Q: The target is a CENP-V/GFA domain-containing protein from Gammaproteobacteria: MNGKCLCGLTRFKLNIPRIRAYQCHCSLCRMQSGTASNLGTIVEAKDFEWQSGIHHIKSWVKDTGFTSDFCTNCGSPVPNKLRGMDFYWVPVGAMDASVQVEVVAHLCTNSKVNWVPIPLIATRYGDLPNVAEFIKKLNTF

The starting design is a 67-residue minibinder: GRLFSEEQMAEWLVSAAEVGLSPEQAMELLAQIHGDPGDFTDEEYEKIVEKAAKRSPKYREAVKKEQ

Computed backbone of the complex, before any changes:
Amino acid sequence: MNGKCLCGLTRFKLNIPRIRAYQCHCSLCRMQSGTASNLGTIVEAKDFEWQSGIHHIKSWVKDTGFTSDFCTNCGSPVPNKLRGMDFYWVPVGAMDASVQVEVVAHLCTNSKVNWVPIPLIATRYGDLPNVAEFIKKLNTF
Amino acid sequence: GRLFSEEQMAEWLVSAAEVGLSPEQAMELLAQIHGDPGDFTDEEYEKIVEKAAKRSPKYREAVKKEQ
Repeated sequence: MNGKCLCGLTRFKLNIPRIRAYQCHCSLCRMQSGTASNLGTIVEAKDFEWQSGIHHIKSWVKDTGFTSDFCTNCGSPVPNKLRGMDFYWVPVGAMDASVQVEVVAHLCTNSKVNWVPIPLIATRYGDLPNVAEFIKKLNTF
Repeated sequence: GRLFSEEQMAEWLVSAAEVGLSPEQAMELLAQIHGDPGDFTDEEYEKIVEKAAKRSPKYREAVKKEQ
């Protein structure tokens, strides 16, 4: 599965059969993404490969450790490695539109905006999920 | 402001320890998926840690490994 930033200078590949994604509706995720929720996934480093353009990436790191990596040419979010773990966070919107994605969890729904619906049958967490359950849903460990 | 209570933070640390994550790894994961766990003071973090330690032998083991 291939992904890229808007301008195409930063390119990466995921070596997995499909993407299981989460949507976090908290206010910080909305501010960082500029959308109603941040739609992401976490993959093992062995399944992640940069193809080109790593030198175009800049990191912004909040005091809490939250990392927002982006292409310096177009500003698009790009993947970042989690510190102390062999995993990458991936902005799913950067993936080619043909990839198979299942949204398996909606987080922080107590903070959701009123103007974007969630499917009635969606798995929802008002705030934080149990970590073991979340990881199992993402099929990450 | 903060988005999560001390109780919710303690539960995050406990459930992370149950899958073998250290406290540092649990906070890295939380920060990445959520953006900010909150503006807890040092005293508030001490209360969170105490709650987690009371609940979970696995959390206590994870803290020992990091020390």

What does the site look like?

A: The target offers a hydrophobic patch around I42, L82, M85, V131, F134 and I135. Its loops add nonpolar C26, F66 and L128, polar T64 and N80, and charged K62, R83 and D127. All structures and effects described here are computational predictions, not measurements.

Q: Does L3->W/L29->Y make this a weaker binder?

A: No, it is predicted to be stronger. On the binder's second helix, L29 only grazes the hydrophobic patch, whereas Y29 packs against target I42, L82, M85, F87, V131, F134 and I135. Binder W3 meets target C26 and L28, as the leucine does. Better filling of the patch is the likelier explanation, though the changes come together. This mutant becomes the running best.

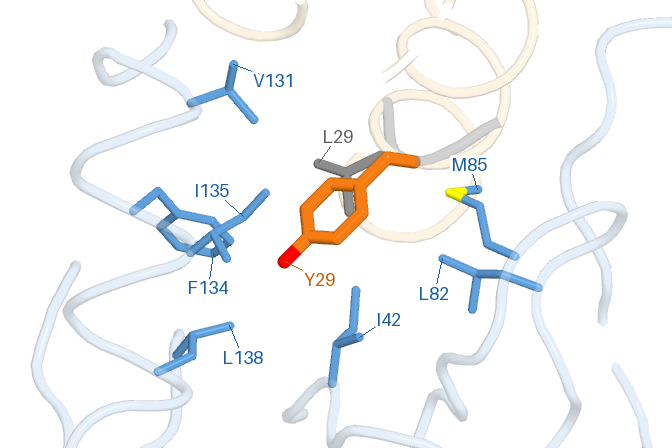
Binder L29->Y, with the old side chain gray, the new one orange, and target residues including I42, L82 and F134 blue. Here and below, any dashes link polar atoms that lie close in one sampled model; the description keeps to bonds found in a majority of the models.

Q: Does E28->W/H34->F hold the target more tightly?

A: Seemingly not; its predicted grip stays similar. Binder W28 gives up glutamate's salt bridge and backbone hydrogen bond with target R83, while F34 leaves target C26 for C24, L107, C108 and L128. Gain and loss may cancel. Neither change is kept.

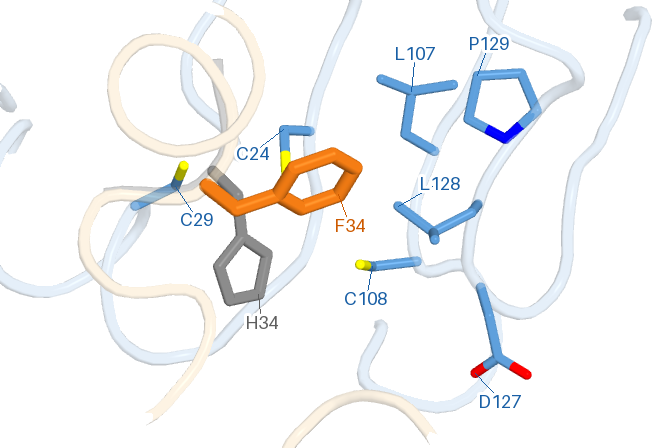
Binder H34->F with target C24, L107, C108 and L128.

Q: In which direction does F4->A/Q8->E/I33->N/P37->D push binding?

A: Sharply downward in the prediction, and it is discarded. No reliable pose emerges, so only the old contacts offer clues. Binder F4 rests on target D127 and L128, Q8 hydrogen-bonds to D127, and I33 meets target Y22 and F134. Removing hydrophobic side chains and placing an acid beside D127 could both hurt.

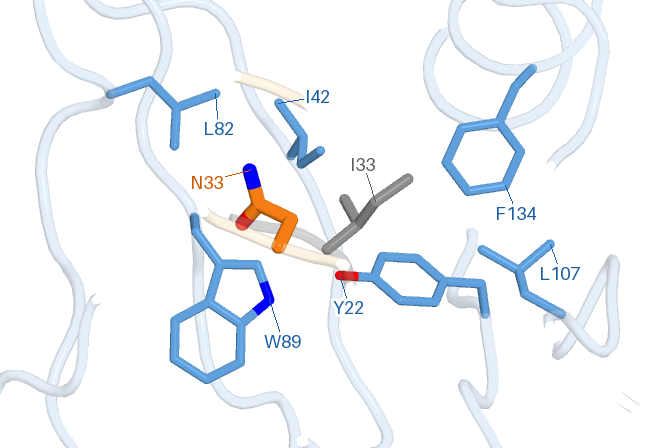
Binder I33->N with target Y22, W89 and F134.

Q: I only have budget for mutants that improve binding. Does L21->V/Y29->W qualify?

A: It doesn't; predicted binding falls steeply. Binder position 21 makes little contact either way. W29 reaches target L138 and F141 but loses L82 and V131, and binder Q25 loses its hydrogen bond to the target G84 backbone. The larger ring may sit differently in a space that suits tyrosine.

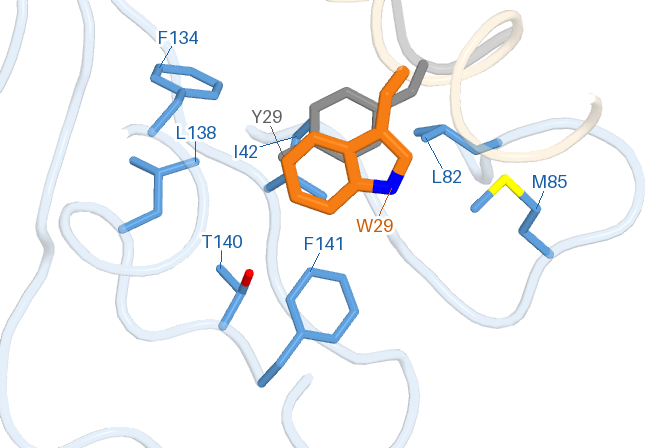
Binder Y29->W with target L82, F134, L138 and F141.

Q: Does W3->P/W12->F/L30->K/G35->H damage the interface?

A: Yes, binding is expected to suffer, so the running best stands. Binder P3 loses target C26 and L28, F12 loses target P129, and K30 puts a charged side chain against nonpolar target L128. H35, like glycine, makes only glancing contact, and binder D36 loses its salt bridge to target K62. No single cause can be picked out.

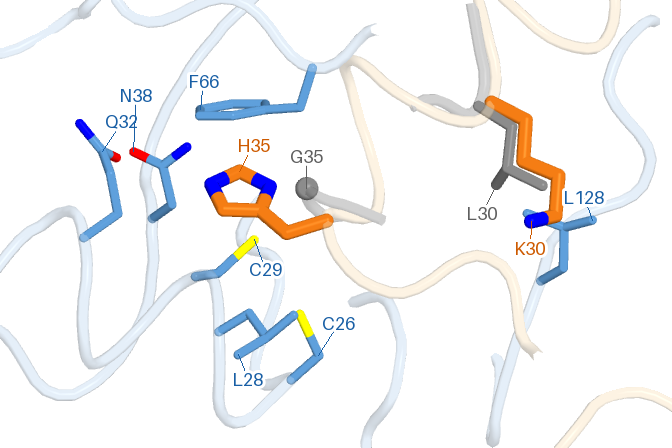
Binder G35->H/L30->K with target C26, L28, F66 and L128.

Q: Is E28->D/G35->P a weaker binder?

A: It is stronger, by prediction. Where glycine only brushes the surface, binder P35 nestles against target L28, C29 and F66, and its backbone hydrogen-bonds to target T64. Proline adds a nonpolar ring and may also steady this loop. The shorter D28 keeps the salt bridge to target R83 but loses the backbone bond and target M85. Both changes enter the running best.

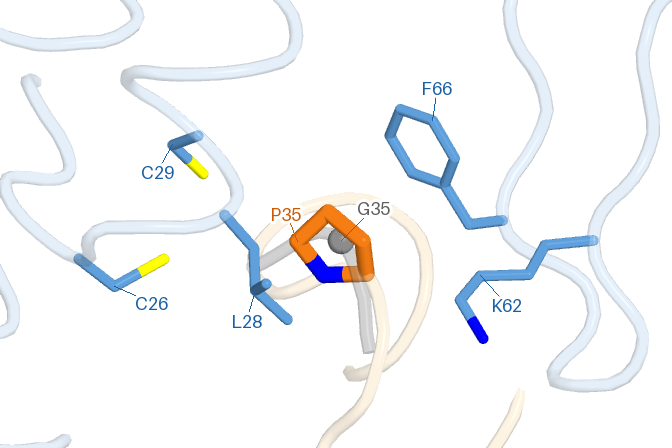
Binder G35->P with target L28, C29 and F66.

Q: Does E11->D/A16->G/D28->Y/A31->K hold on more tightly?

A: Seemingly not; its modelled grip loosens greatly, with no dependable pose, and it is dropped. Binder E11 and A16 have little or no contact to lose. Y28 cannot form the salt bridge to target R83, and lysine may be too bulky where binder A31 lies against target T64. Both explanations are tentative.

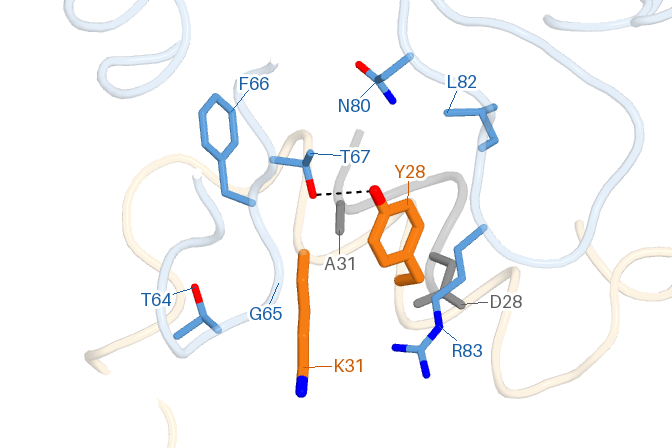
Binder D28->Y/A31->K with target T64, F66 and R83.

Q: Which way does Q8->G/D28->N/H34->Y/D36->N push binding?

A: Nowhere much; predicted binding stays put, as does the running best. Binder G8 loses the hydrogen bond to target D127, but binder S5 supplies one. N28 trades its salt bridge for hydrogen bonds to target R83, and N36 loses target K62. Y34 reaches target C24, L107, C108 and L128, so an aromatic ring may again offset losses.

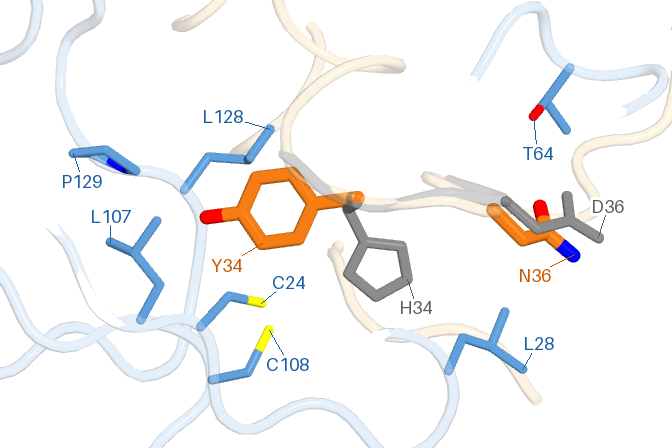
Binder H34->Y/D36->N with target C24, T64, L107 and L128.

Q: Does Y29->L/Q32->N earn a place in my budget?

A: It doesn't; computed binding goes down. Binder L29 only skims the patch that tyrosine fills. The shorter N32 keeps its hydrogen bond to target N80 but loses both the bond to the T67 backbone and the packing against W89.

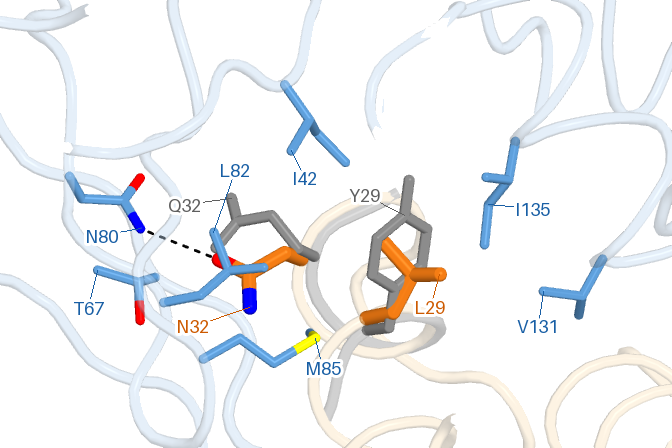
Binder Y29->L/Q32->N with target I42, T67, N80 and L82.

Q: Can you tell me whether Y29->L/D36->H harms the interface?

A: Yes, predicted binding suffers, and neither change is kept. Binder L29 again lacks tyrosine's packing, while H36 loses the salt bridge to target K62. Setbacks alongside different partner changes point toward Y29 mattering, though neither mutant isolates it.

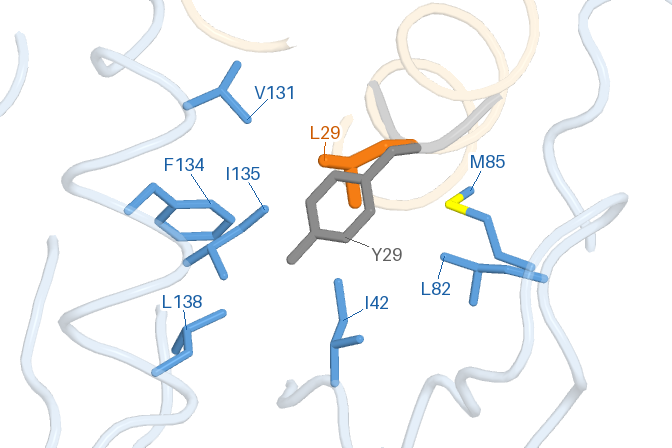
Binder Y29->L with target I42, L82, M85 and V131.

Q: I wonder whether W3->F/D28->E/Y45->W/V49->Y weakens the binder.

A: In fact, it is predicted to strengthen it. The longer binder E28 regains target L82, M85 and the R83 backbone hydrogen bond while keeping the salt bridge. F3 retains only target L28, and positions 45 and 49, on the binder's third helix, have no lasting target contact before or after. Glutamate's reach is a plausible cause, but indirect effects remain possible. This is the new running best.

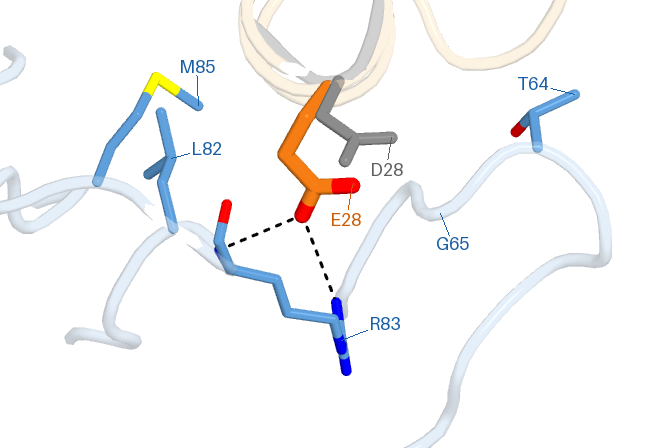
Binder D28->E with target L82, R83 and M85.

Q: Does S15->V/Y29->M/Q32->H/P37->H grip more tightly?

A: Seemingly not; its predicted hold is far looser, so it is set aside. Binder M29 keeps only target L82 and I135, and H32 loses target T67 and W89. V15 swaps a hydrogen bond for packing at target V131 and A132, and H37 leans on target T64, but these apparently cannot replace the central contacts.

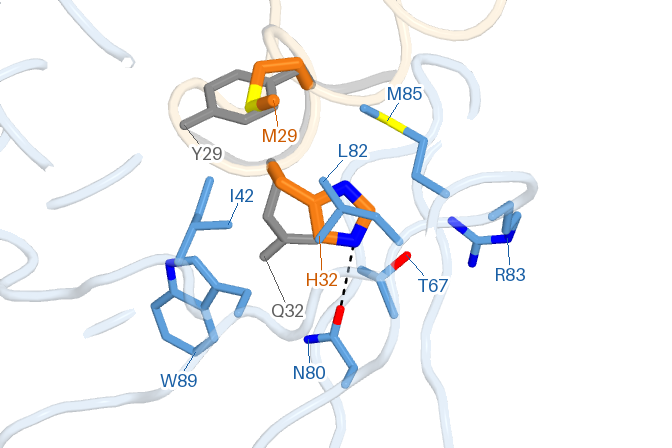
Binder Y29->M/Q32->H with target T67, N80, L82 and W89.

Q: Where does L30->V/A31->I/Q32->M/P35->M take binding?

A: Far downward, as modelled, leaving the running best unchanged. Binder M32 lacks the amide that bonds to target T67 and N80. M35 leaves target L28, F66 and T64 for L128, which binder V30 no longer reaches. I31 loses target T64, and even Y29 loses target F87 and V131, suggesting the helix sits less snugly.

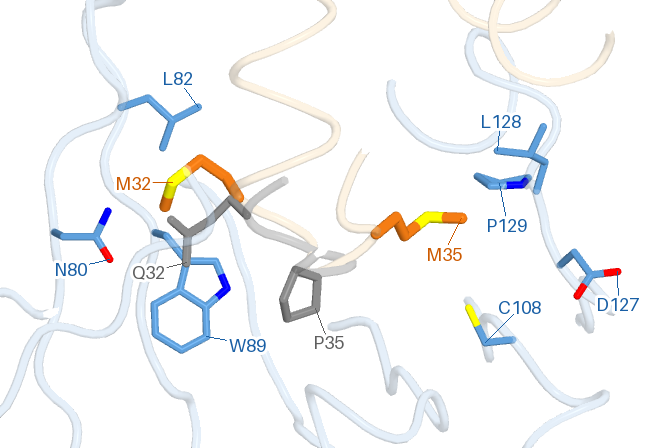
Binder Q32->M/P35->M with target N80, L82, W89 and L128.

Q: If I pay only for better binding, does E24->S/K47->R qualify?

A: It doesn't; predicted binding is about flat. These positions, on the binder's second and third helices, have no consistent target contact with either side chain, which probably explains the result.

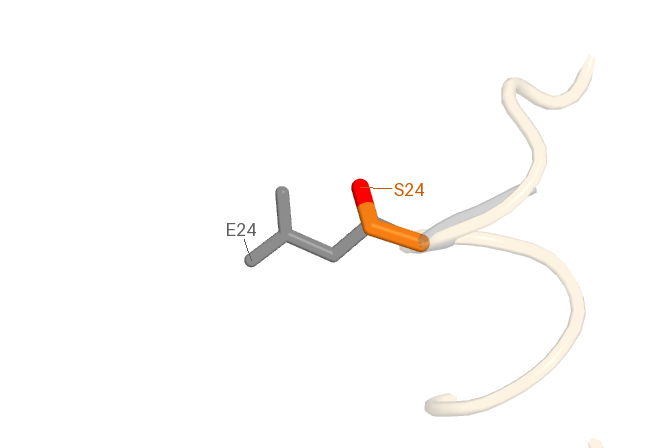
Binder E24->S, with no target residue near enough to draw.

Q: Does W12->Y/E28->D/P35->Q/F40->Y damage the interface?

A: Yes, binding is expected to suffer badly, and the mutant is dropped. Binder Q35 exchanges proline's contacts for target C108 alone, Y12 loses target P129, and D28 scarcely reaches target R83. Position 40 stays off the interface. Since D28 also appears in an improved mutant, its effect probably depends on the surrounding changes.

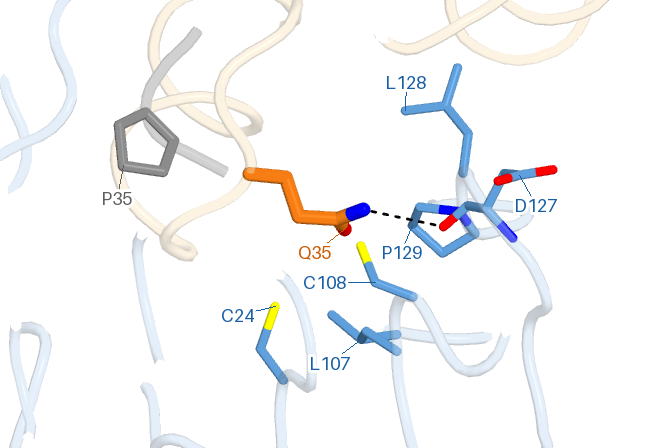
Binder P35->Q, with the old binder laid onto the new pose, beside target C24, C108 and L128.

Q: Does E28->Q/D36->E make a weaker binder?

A: Yes, far weaker by prediction, so it is not kept. Binder Q28 loses target R83 and L82, retaining only M85, while E36 preserves the salt bridge to target K62. Losing R83 altogether may matter, since the tolerated W28 and N28 still touch it, but the contacts do not fully explain so large a drop.

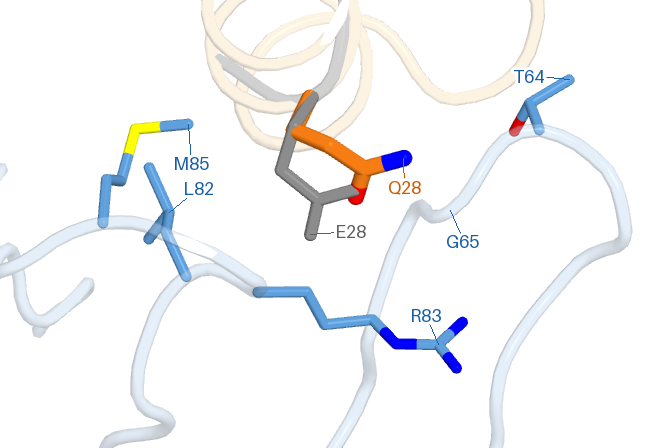
Binder E28->Q with target L82, R83 and M85.

Q: Which design is best overall?

A: The one carrying L3->F/L29->Y/G35->P/Y45->W/V49->Y, with E28 restored. It has a confidently modelled interface and is predicted to bind far better than the start.

Its sequence is: GRFFSEEQMAEWLVSAAEVGLSPEQAMEYLAQIHPDPGDFTDEEWEKIYEKAAKRSPKYREAVKKEQ

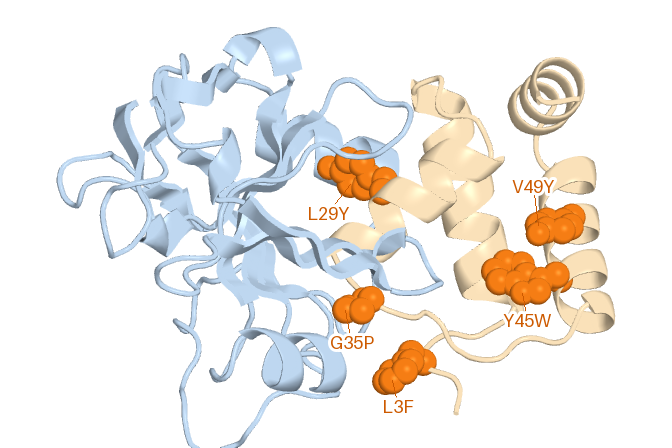
The whole final complex, with the target pale blue, the binder pale orange, and side chains that differ from the start as orange spheres.

Q: What does this target want from a binder?

A: The predictions favor an interface carried by the binder's second helix and the loop after it, although grouped changes make each preference an inference. They favor tyrosine at 29 to fill the hydrophobic patch, glutamine at 32 to bond with target T67 and N80, and proline at 35 against target L28 and F66. Binder position 28 should engage target R83, as glutamate does, with a small residue at 31 and a hydrophobic one at 33. At the edges, they favor keeping aromatic F4 and W12 on target L128, and D36 near target K62, though that salt bridge appears dispensable. Binder position 34 tolerates phenylalanine or tyrosine.

They argue against leucine, methionine or tryptophan at binder position 29, replacing Q32, long flexible side chains at 35, smaller rings at 12, and lysine at 30 or 31.